# Substitutions in a minibinder against a Bacillota amidase

The starting design was a helical minibinder of 65 residues, modelled against an N-acetylmuramoyl-L-alanine amidase from Bacillota.

Starting design: DEIDYSAPLSPEVQDEIAAILRRELTPEELEDSDAIIALLRSRGFTRNQAHLAVMDVNINDLLDR

Target: MYIDKLPIKYNYSSRNGVVPKFIVVHDTGNKSSTADAHNHYKYFNGGNRNASAHYFVDDKGVVETVEVSLSAWHCGDGKGKYGITNSNSIGVELCINEGSDFEKTKSNALELIRFLMSTYNIGKNNVARHYDASRKNCPRSMSKNNWNDWWVFRELI

The predicted pose of the binder on its target:
Amino acid sequence: MYIDKLPIKYNYSSRNGVVPKFIVVHDTGNKSSTADAHNHYKYFNGGNRNASAHYFVDDKGVVETVEVSLSAWHCGDGKGKYGITNSNSIGVELCINEGSDFEKTKSNALELIRFLMSTYNIGKNNVARHYDASRKNCPRSMSKNNWNDWWVFRELI
Amino acid sequence: DEIDYSAPLSPEVQDEIAAILRRELTPEELEDSDAIIALLRSRGFTRNQAHLAVMDVNINDLLDR
Repeated sequence: MYIDKLPIKYNYSSRNGVVPKFIVVHDTGNKSSTADAHNHYKYFNGGNRNASAHYFVDDKGVVETVEVSLSAWHCGDGKGKYGITNSNSIGVELCINEGSDFEKTKSNALELIRFLMSTYNIGKNNVARHYDASRKNCPRSMSKNNWNDWWVFRELI
Repeated sequence: DEIDYSAPLSPEVQDEIAAILRRELTPEELEDSDAIIALLRSRGFTRNQAHLAVMDVNINDLLDR
């Protein structure tokens, strides 16, 4: 699988020796037609945003914006209450930009998640929603009908 | 007419936009990128400013209100 590595200059920190144990799935919440994976890289590389992710995924492929050895800032809003933190997780953002093929985006995300699970020894039970980290309604694109689309997505892992 | 996502809005423009959005949109409308863009365009902000503002809203405190 090809990953386009575009490291951002801002919006990351040290894990302080914590090993990633979770993969946390988000969607971007941004339906603008221009809000694809590469343009999220440009945004997060443009200055301090107090947020980031390791990966942005769209129907064209996968962009890595923060190396997994570093902490991205994608789930600190839960303050560690539920055992998932920026330091112990990998953040994967699914783009939902207008005009994109979201089924292909989900397929690309599944391929990435399987790769990360194998590479970092992360089990299927530790592939989580942002909702699991903080109770934010995210990924919102999968939350309707008691998270039906999320459970379908996770079964395909 | 491309959007330059790499050039952040000035703090002054960010503050002005945040105030407008907090005052004039419901929490539901703040989750609607088209509603945000339409409002800001009607107030004379450029297309570029409006799209950067949508990015700012999706990751900023406005969604946490």

The binder's fourth helix formed most of the interface, setting L52, M55, D56 and I59 around target Y43. Its N-terminal loop laid Y5 against target T34, N39 and Y43, while binder E31 and S33 reached target R140 and K31, respectively. All structures and binding effects here were predicted by a model, and experiments might show otherwise. Each design was made from the best so far, called the baseline, and compared with it.

1. Should P8Y, V54Y and M55Y be made together, recognition of the target was predicted to deteriorate sharply. The binder could no longer be placed reliably. M55 had fitted against target A35, H40 and Y43, and V54 against target N30, so tyrosines may have crowded these sites, although no single substitution could be blamed.

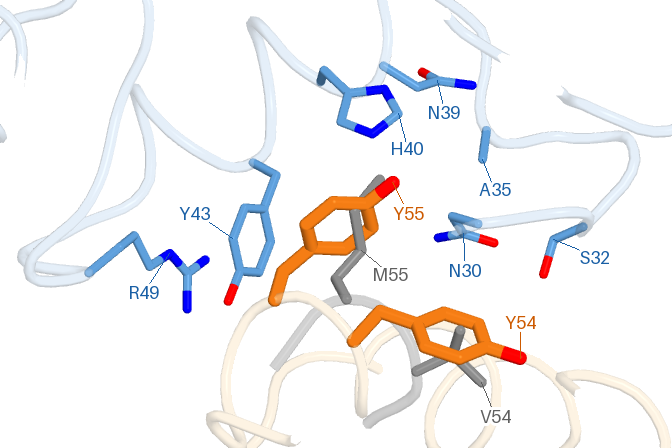
M55Y and V54Y are overlaid on the earlier pose near target N30, H40 and Y43, with old side chains gray, new ones orange and target residues blue. Here and below, any dashes link polar atoms that lie close in one sampled model; the text follows the consensus of the predictions, so the two can differ.

2. The design carrying S6Q, M55T and D56L was flagged as probably far looser than the baseline. In a shifted pose, Q6 added contact with target G46, and T55 hydrogen-bonded to target N30 but left A35 and H40. Leucine could not keep D56's hydrogen bond to target Y43 or its salt bridge with R49. These losses apparently outweighed the new contacts.

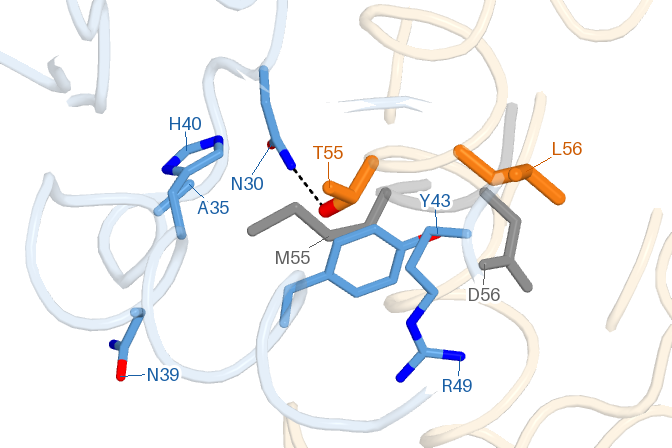
M55T and D56L are shown with target N30, H40, Y43 and R49.

3. The M55F variant was predicted to bind less strongly. Phenylalanine met the same target residues as methionine, A35, H40 and Y43, so the contacts did not explain the loss. A rigid ring may have fitted less comfortably than a flexible chain.

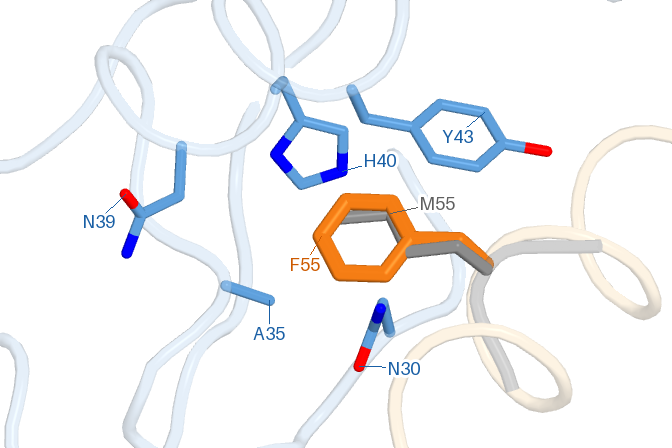
M55F is shown with target A35, H40 and Y43.

4. With Y5Q, the modelled complex seemed much more loosely bound. The tyrosine had hydrogen-bonded to target T34 and rested against N39 and Y43. Glutamine bonded instead to target N30 and H40 in a different pose, suggesting that tyrosine had helped set the binder's orientation.

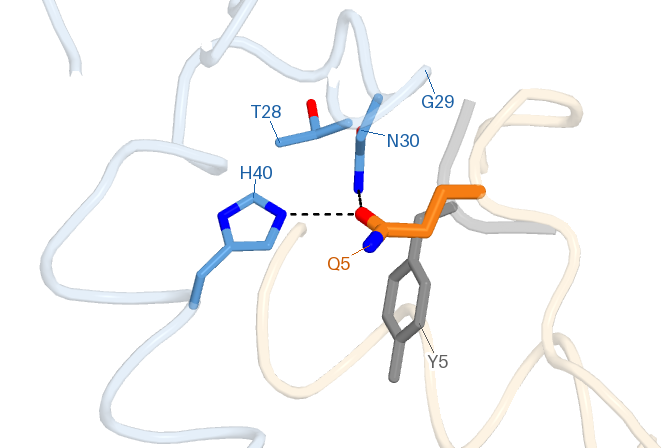
Y5Q is shown near target N30 and H40, with the old binder overlaid on the new pose.

5. The computed outcome of I3Q was a large loss of binding. Both side chains lay against target T34, leaving the result unexplained by contacts. Isoleucine's nonpolar surface may have better suited the threonine methyl group.

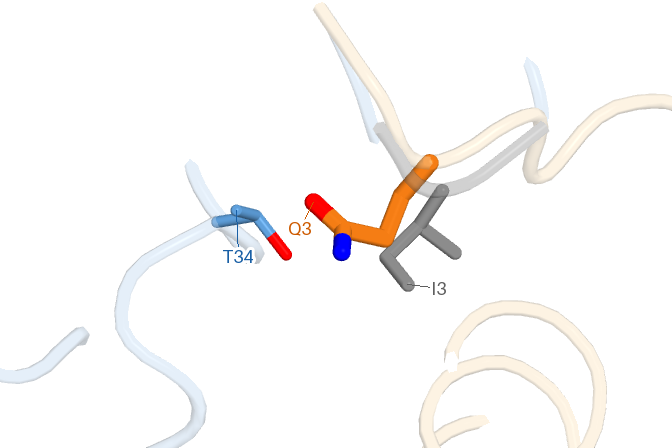
I3Q is shown beside target T34.

6. Should S33Y be made, recognition was expected to deteriorate greatly. Serine, in the third helix, had hydrogen-bonded to the backbone of target K31, whereas tyrosine leaned on target N30. The pose shifted, and binder H51 switched its hydrogen bond from target S32 to T34. Close approach to this target loop probably required a small side chain.

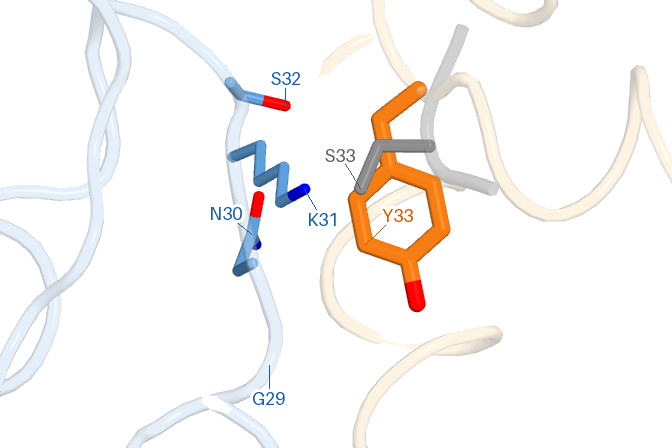
S33Y is shown with target N30, K31 and S32.

7. L52E was flagged as probably binding far more loosely than the baseline. Leucine had covered part of target Y43, and the variant had no dependable placement. A carboxylate is costly to remove from water, which plausibly made it a poor partner for that ring.

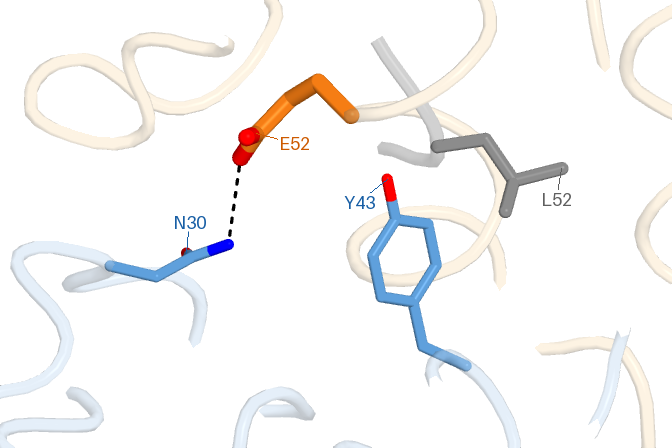
L52E is shown with target N30 and Y43.

8. The variant combining S33Y, H51M and V54D was predicted to bind much less strongly. Its pose was uncertain. The substitutions replaced the hydrogen-bonding partners of target K31 and S32 and put a charge where valine had met target N30. Since S33Y had been damaging alone, the other two could not be judged.

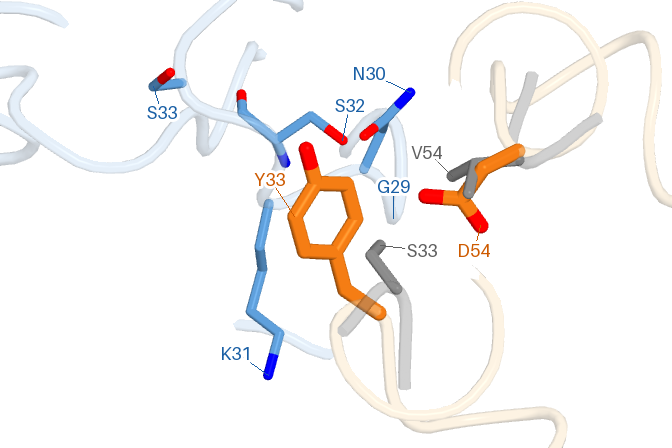
S33Y and V54D are overlaid on the earlier pose near target N30, K31 and S32.

9. With M55Q, the computed complex seemed far more loosely bound. No reliable pose emerged. Glutamine resembles methionine in length and flexibility, so the site formed by target A35, H40 and Y43 appeared to need nonpolar character as well as fit.

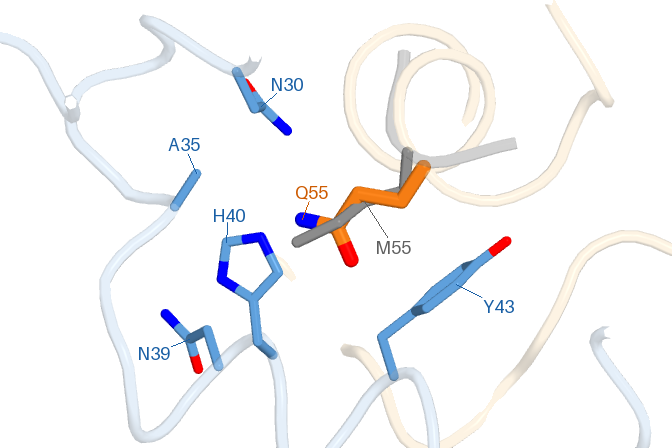
M55Q is overlaid on the earlier pose near target A35, H40 and Y43.

10. The predicted outcome of Y5F, E31W and D56G was a loss of binding. F5 lacked the hydrogen bond to target T34, and G56 gave up the polar links to target Y43 and R49. In the shifted pose, W31 spread across target G29, K31, I96 and R140 but could form no salt bridge. The broader packing apparently did not repay the lost polar interactions.

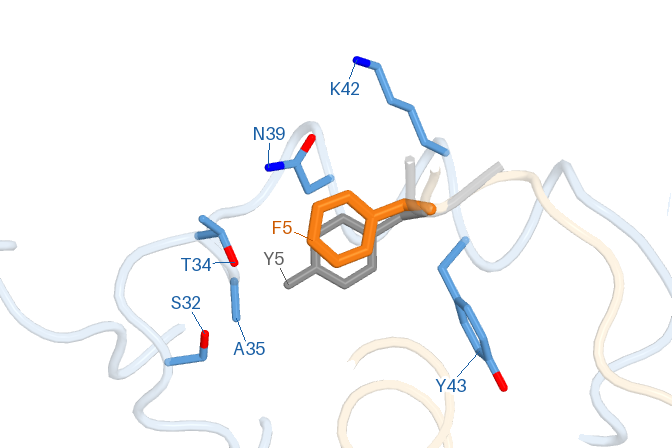
Y5F is shown with target T34, N39, K42 and Y43.

11. Should S33D, M55G and N58K be combined, recognition was predicted to deteriorate severely. The binder's position became uncertain. Glycine removed the methionine side chain and may have weakened the fourth helix, while the other substitutions introduced charges beside the target's G29 to K31 loop. Their effects could not be separated.

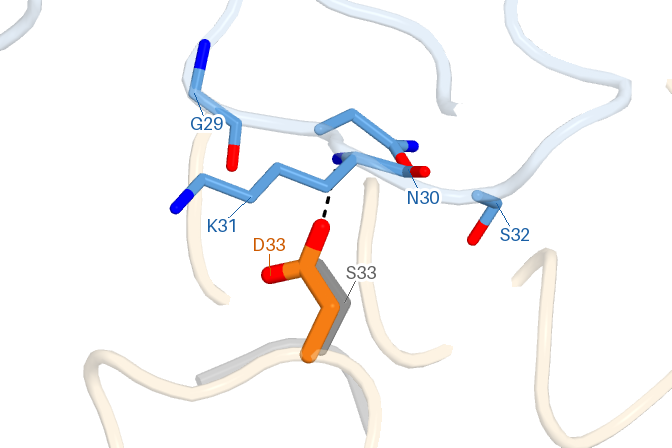
S33D is shown with target G29, N30 and K31.

12. The combination of Y5F, P11S and H51Y was flagged as probably much looser than the baseline. No trustworthy pose was found. Y5 and H51 had hydrogen-bonded to target T34 and S32, respectively, so disturbing both may have loosened that edge. P11, in the first helix, had made no lasting target contact but might have supported the fold.

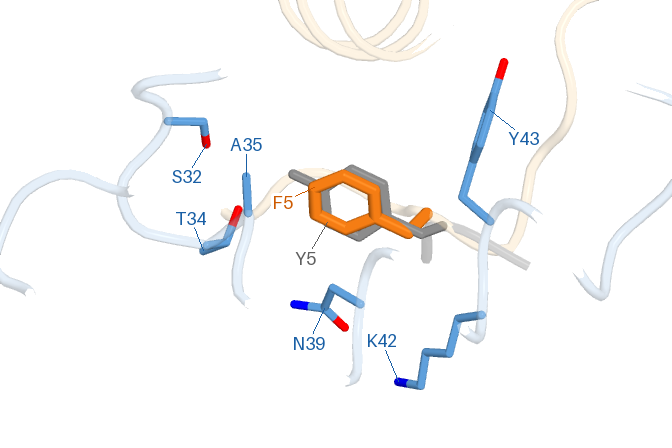
Y5F is shown with target S32, T34 and Y43.

13. The S33R variant was expected to bind far less strongly. Arginine lost the hydrogen bond to the backbone of target K31 and only grazed G29. As with tyrosine, a large side chain seemed unable to replace serine's short-range interaction.

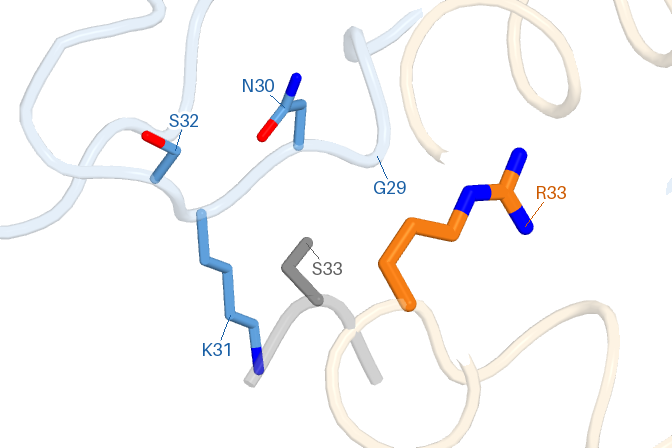
S33R is shown beside target G29, N30 and K31.

14. With N60S, the modelled complex seemed more tightly bound. Neither residue at this fourth-helix position made persistent contact with the target, but nearby binder N58 gained a hydrogen bond to the backbone of target T28. The benefit may therefore have been indirect, through a small adjustment of the helix. This design became the baseline.

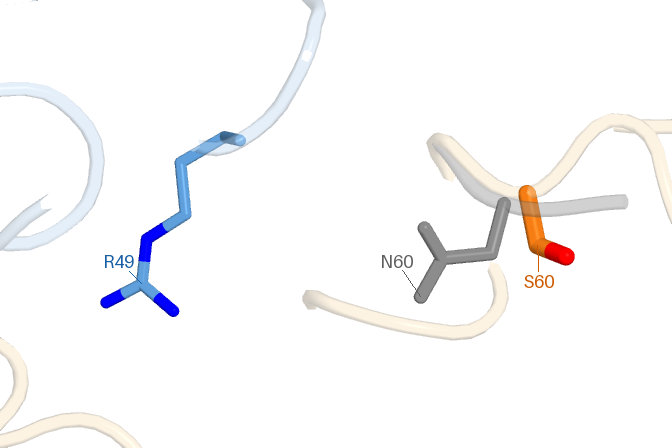
N60S is shown with target R49.

15. The computed outcome of S6L, S33Y and N58Y was a large loss of binding. The variant could not be positioned with confidence. S6 had touched target K42, and N58 had engaged target T28 and G29, but S33Y, already harmful alone, may have sufficed to cause the loss.

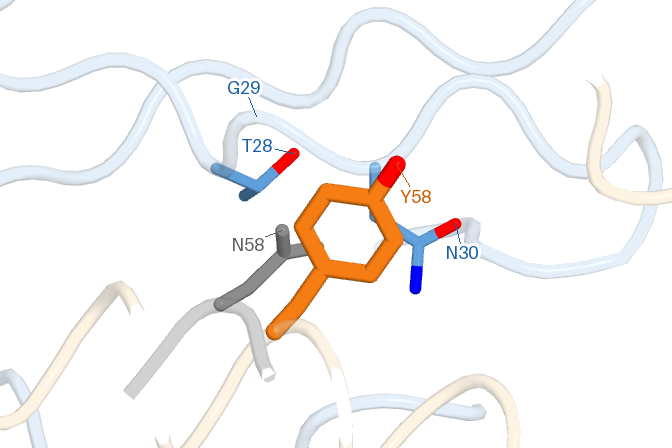
N58Y is shown with target T28, G29 and N30.

16. Should Q49E, N58L and I59H be made together, recognition was predicted to improve greatly. L58 gave up the hydrogen bond to target T28 and lay against G29 and N30. Whereas I59 had contacted target Y43, F44, R49 and A51, H59 nestled against target T28, H40 and F44, a mixed polar and aromatic site that plausibly suited its imidazole ring. E49, like Q49, made no sustained contact. Elsewhere, binder Y5, E31 and S33 gained contacts with target K42, R140 and N30, respectively, while binder V54 left N30. No substitution could be credited alone, and all three joined N60S in the baseline.

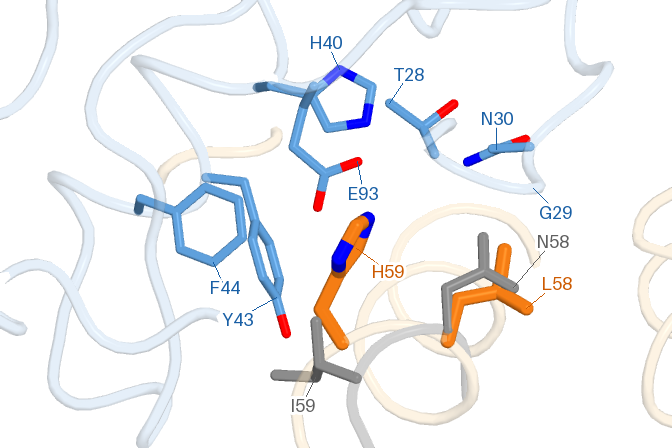
I59H and N58L are shown with target T28, G29, N30, H40 and F44.

17. The design with P8K, H51Y and L58Y was flagged as probably indistinguishable from the baseline in predicted binding. Y58 kept leucine's contacts with target G29 and N30, suggesting room for a ring. Y51 rested on target S32 without the former hydrogen bond, and K8 only brushed the target's G46 to R49 loop. The backbone of binder A7 gained a hydrogen bond to target R49, while binder I3, Y5 and S33 lost some packing. Gains and losses may have cancelled, and the baseline was kept.

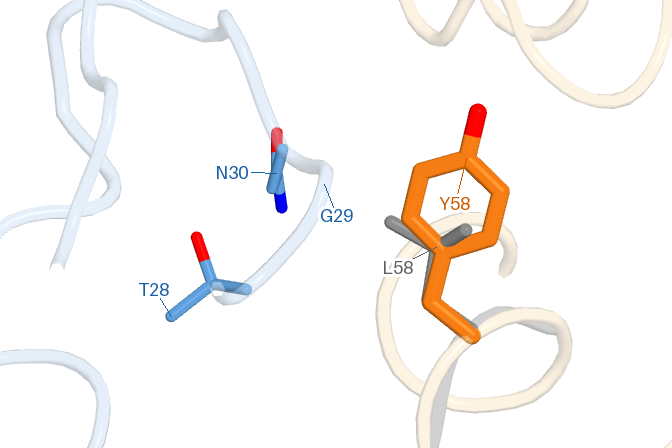
L58Y is shown beside target T28, G29 and N30.

18. With Y5R, E31M and D56S, the predicted complex seemed much more loosely bound. Its pose was unresolved. The substitutions removed the aromatic anchor near target T34 and the salt bridges to target R140 and R49, probably weakening several parts of the interface at once.

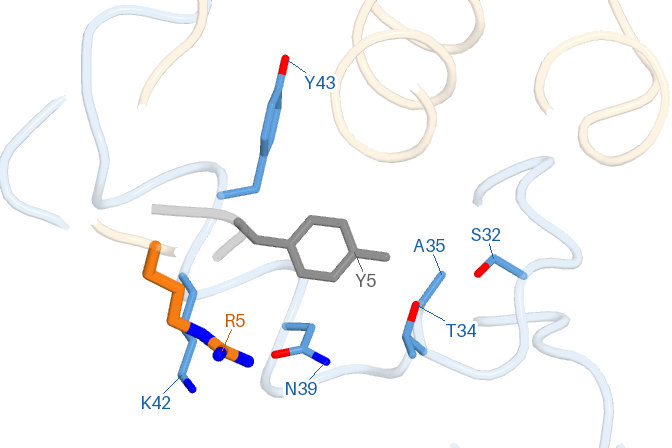
Y5R is overlaid on the earlier pose near target T34, N39, K42 and Y43.

Design 16 was the best overall. It carried Q49E, N58L, I59H and N60S, and was predicted to bind far more strongly than the starting design, with a confidently modelled interface.

Final design: DEIDYSAPLSPEVQDEIAAILRRELTPEELEDSDAIIALLRSRGFTRNEAHLAVMDVLHSDLLDR

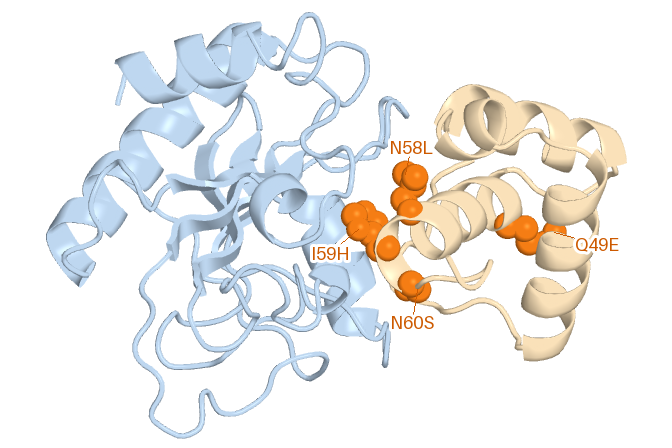
The final complex is shown with the target pale blue, the binder pale orange and the substituted side chains as orange spheres.

The predictions favored a fourth helix that presented nonpolar L52 and flexible M55 to target Y43, with acidic D56 linking target Y43 and R49. They also favored L58 against target G29 and N30 together with H59 against target T28, H40 and F44, although tyrosine at binder position 58 was tolerated in one combination. A small polar residue suited position 60, where serine hydrogen-bonded to target Y43 and the R49 backbone in the final complex.

Around that helix, the favored binder kept nonpolar I3 and aromatic, hydrogen-bonding Y5 at target T34, and small S33 at the backbone of target K31. Its acidic E31 paired with target R140, and its D32 and D34 with target K31. The predictions argued against bulky residues at binder position 33, glutamate at 52, glutamine at 3 or 5, and either a polar side chain or a rigid ring in place of M55.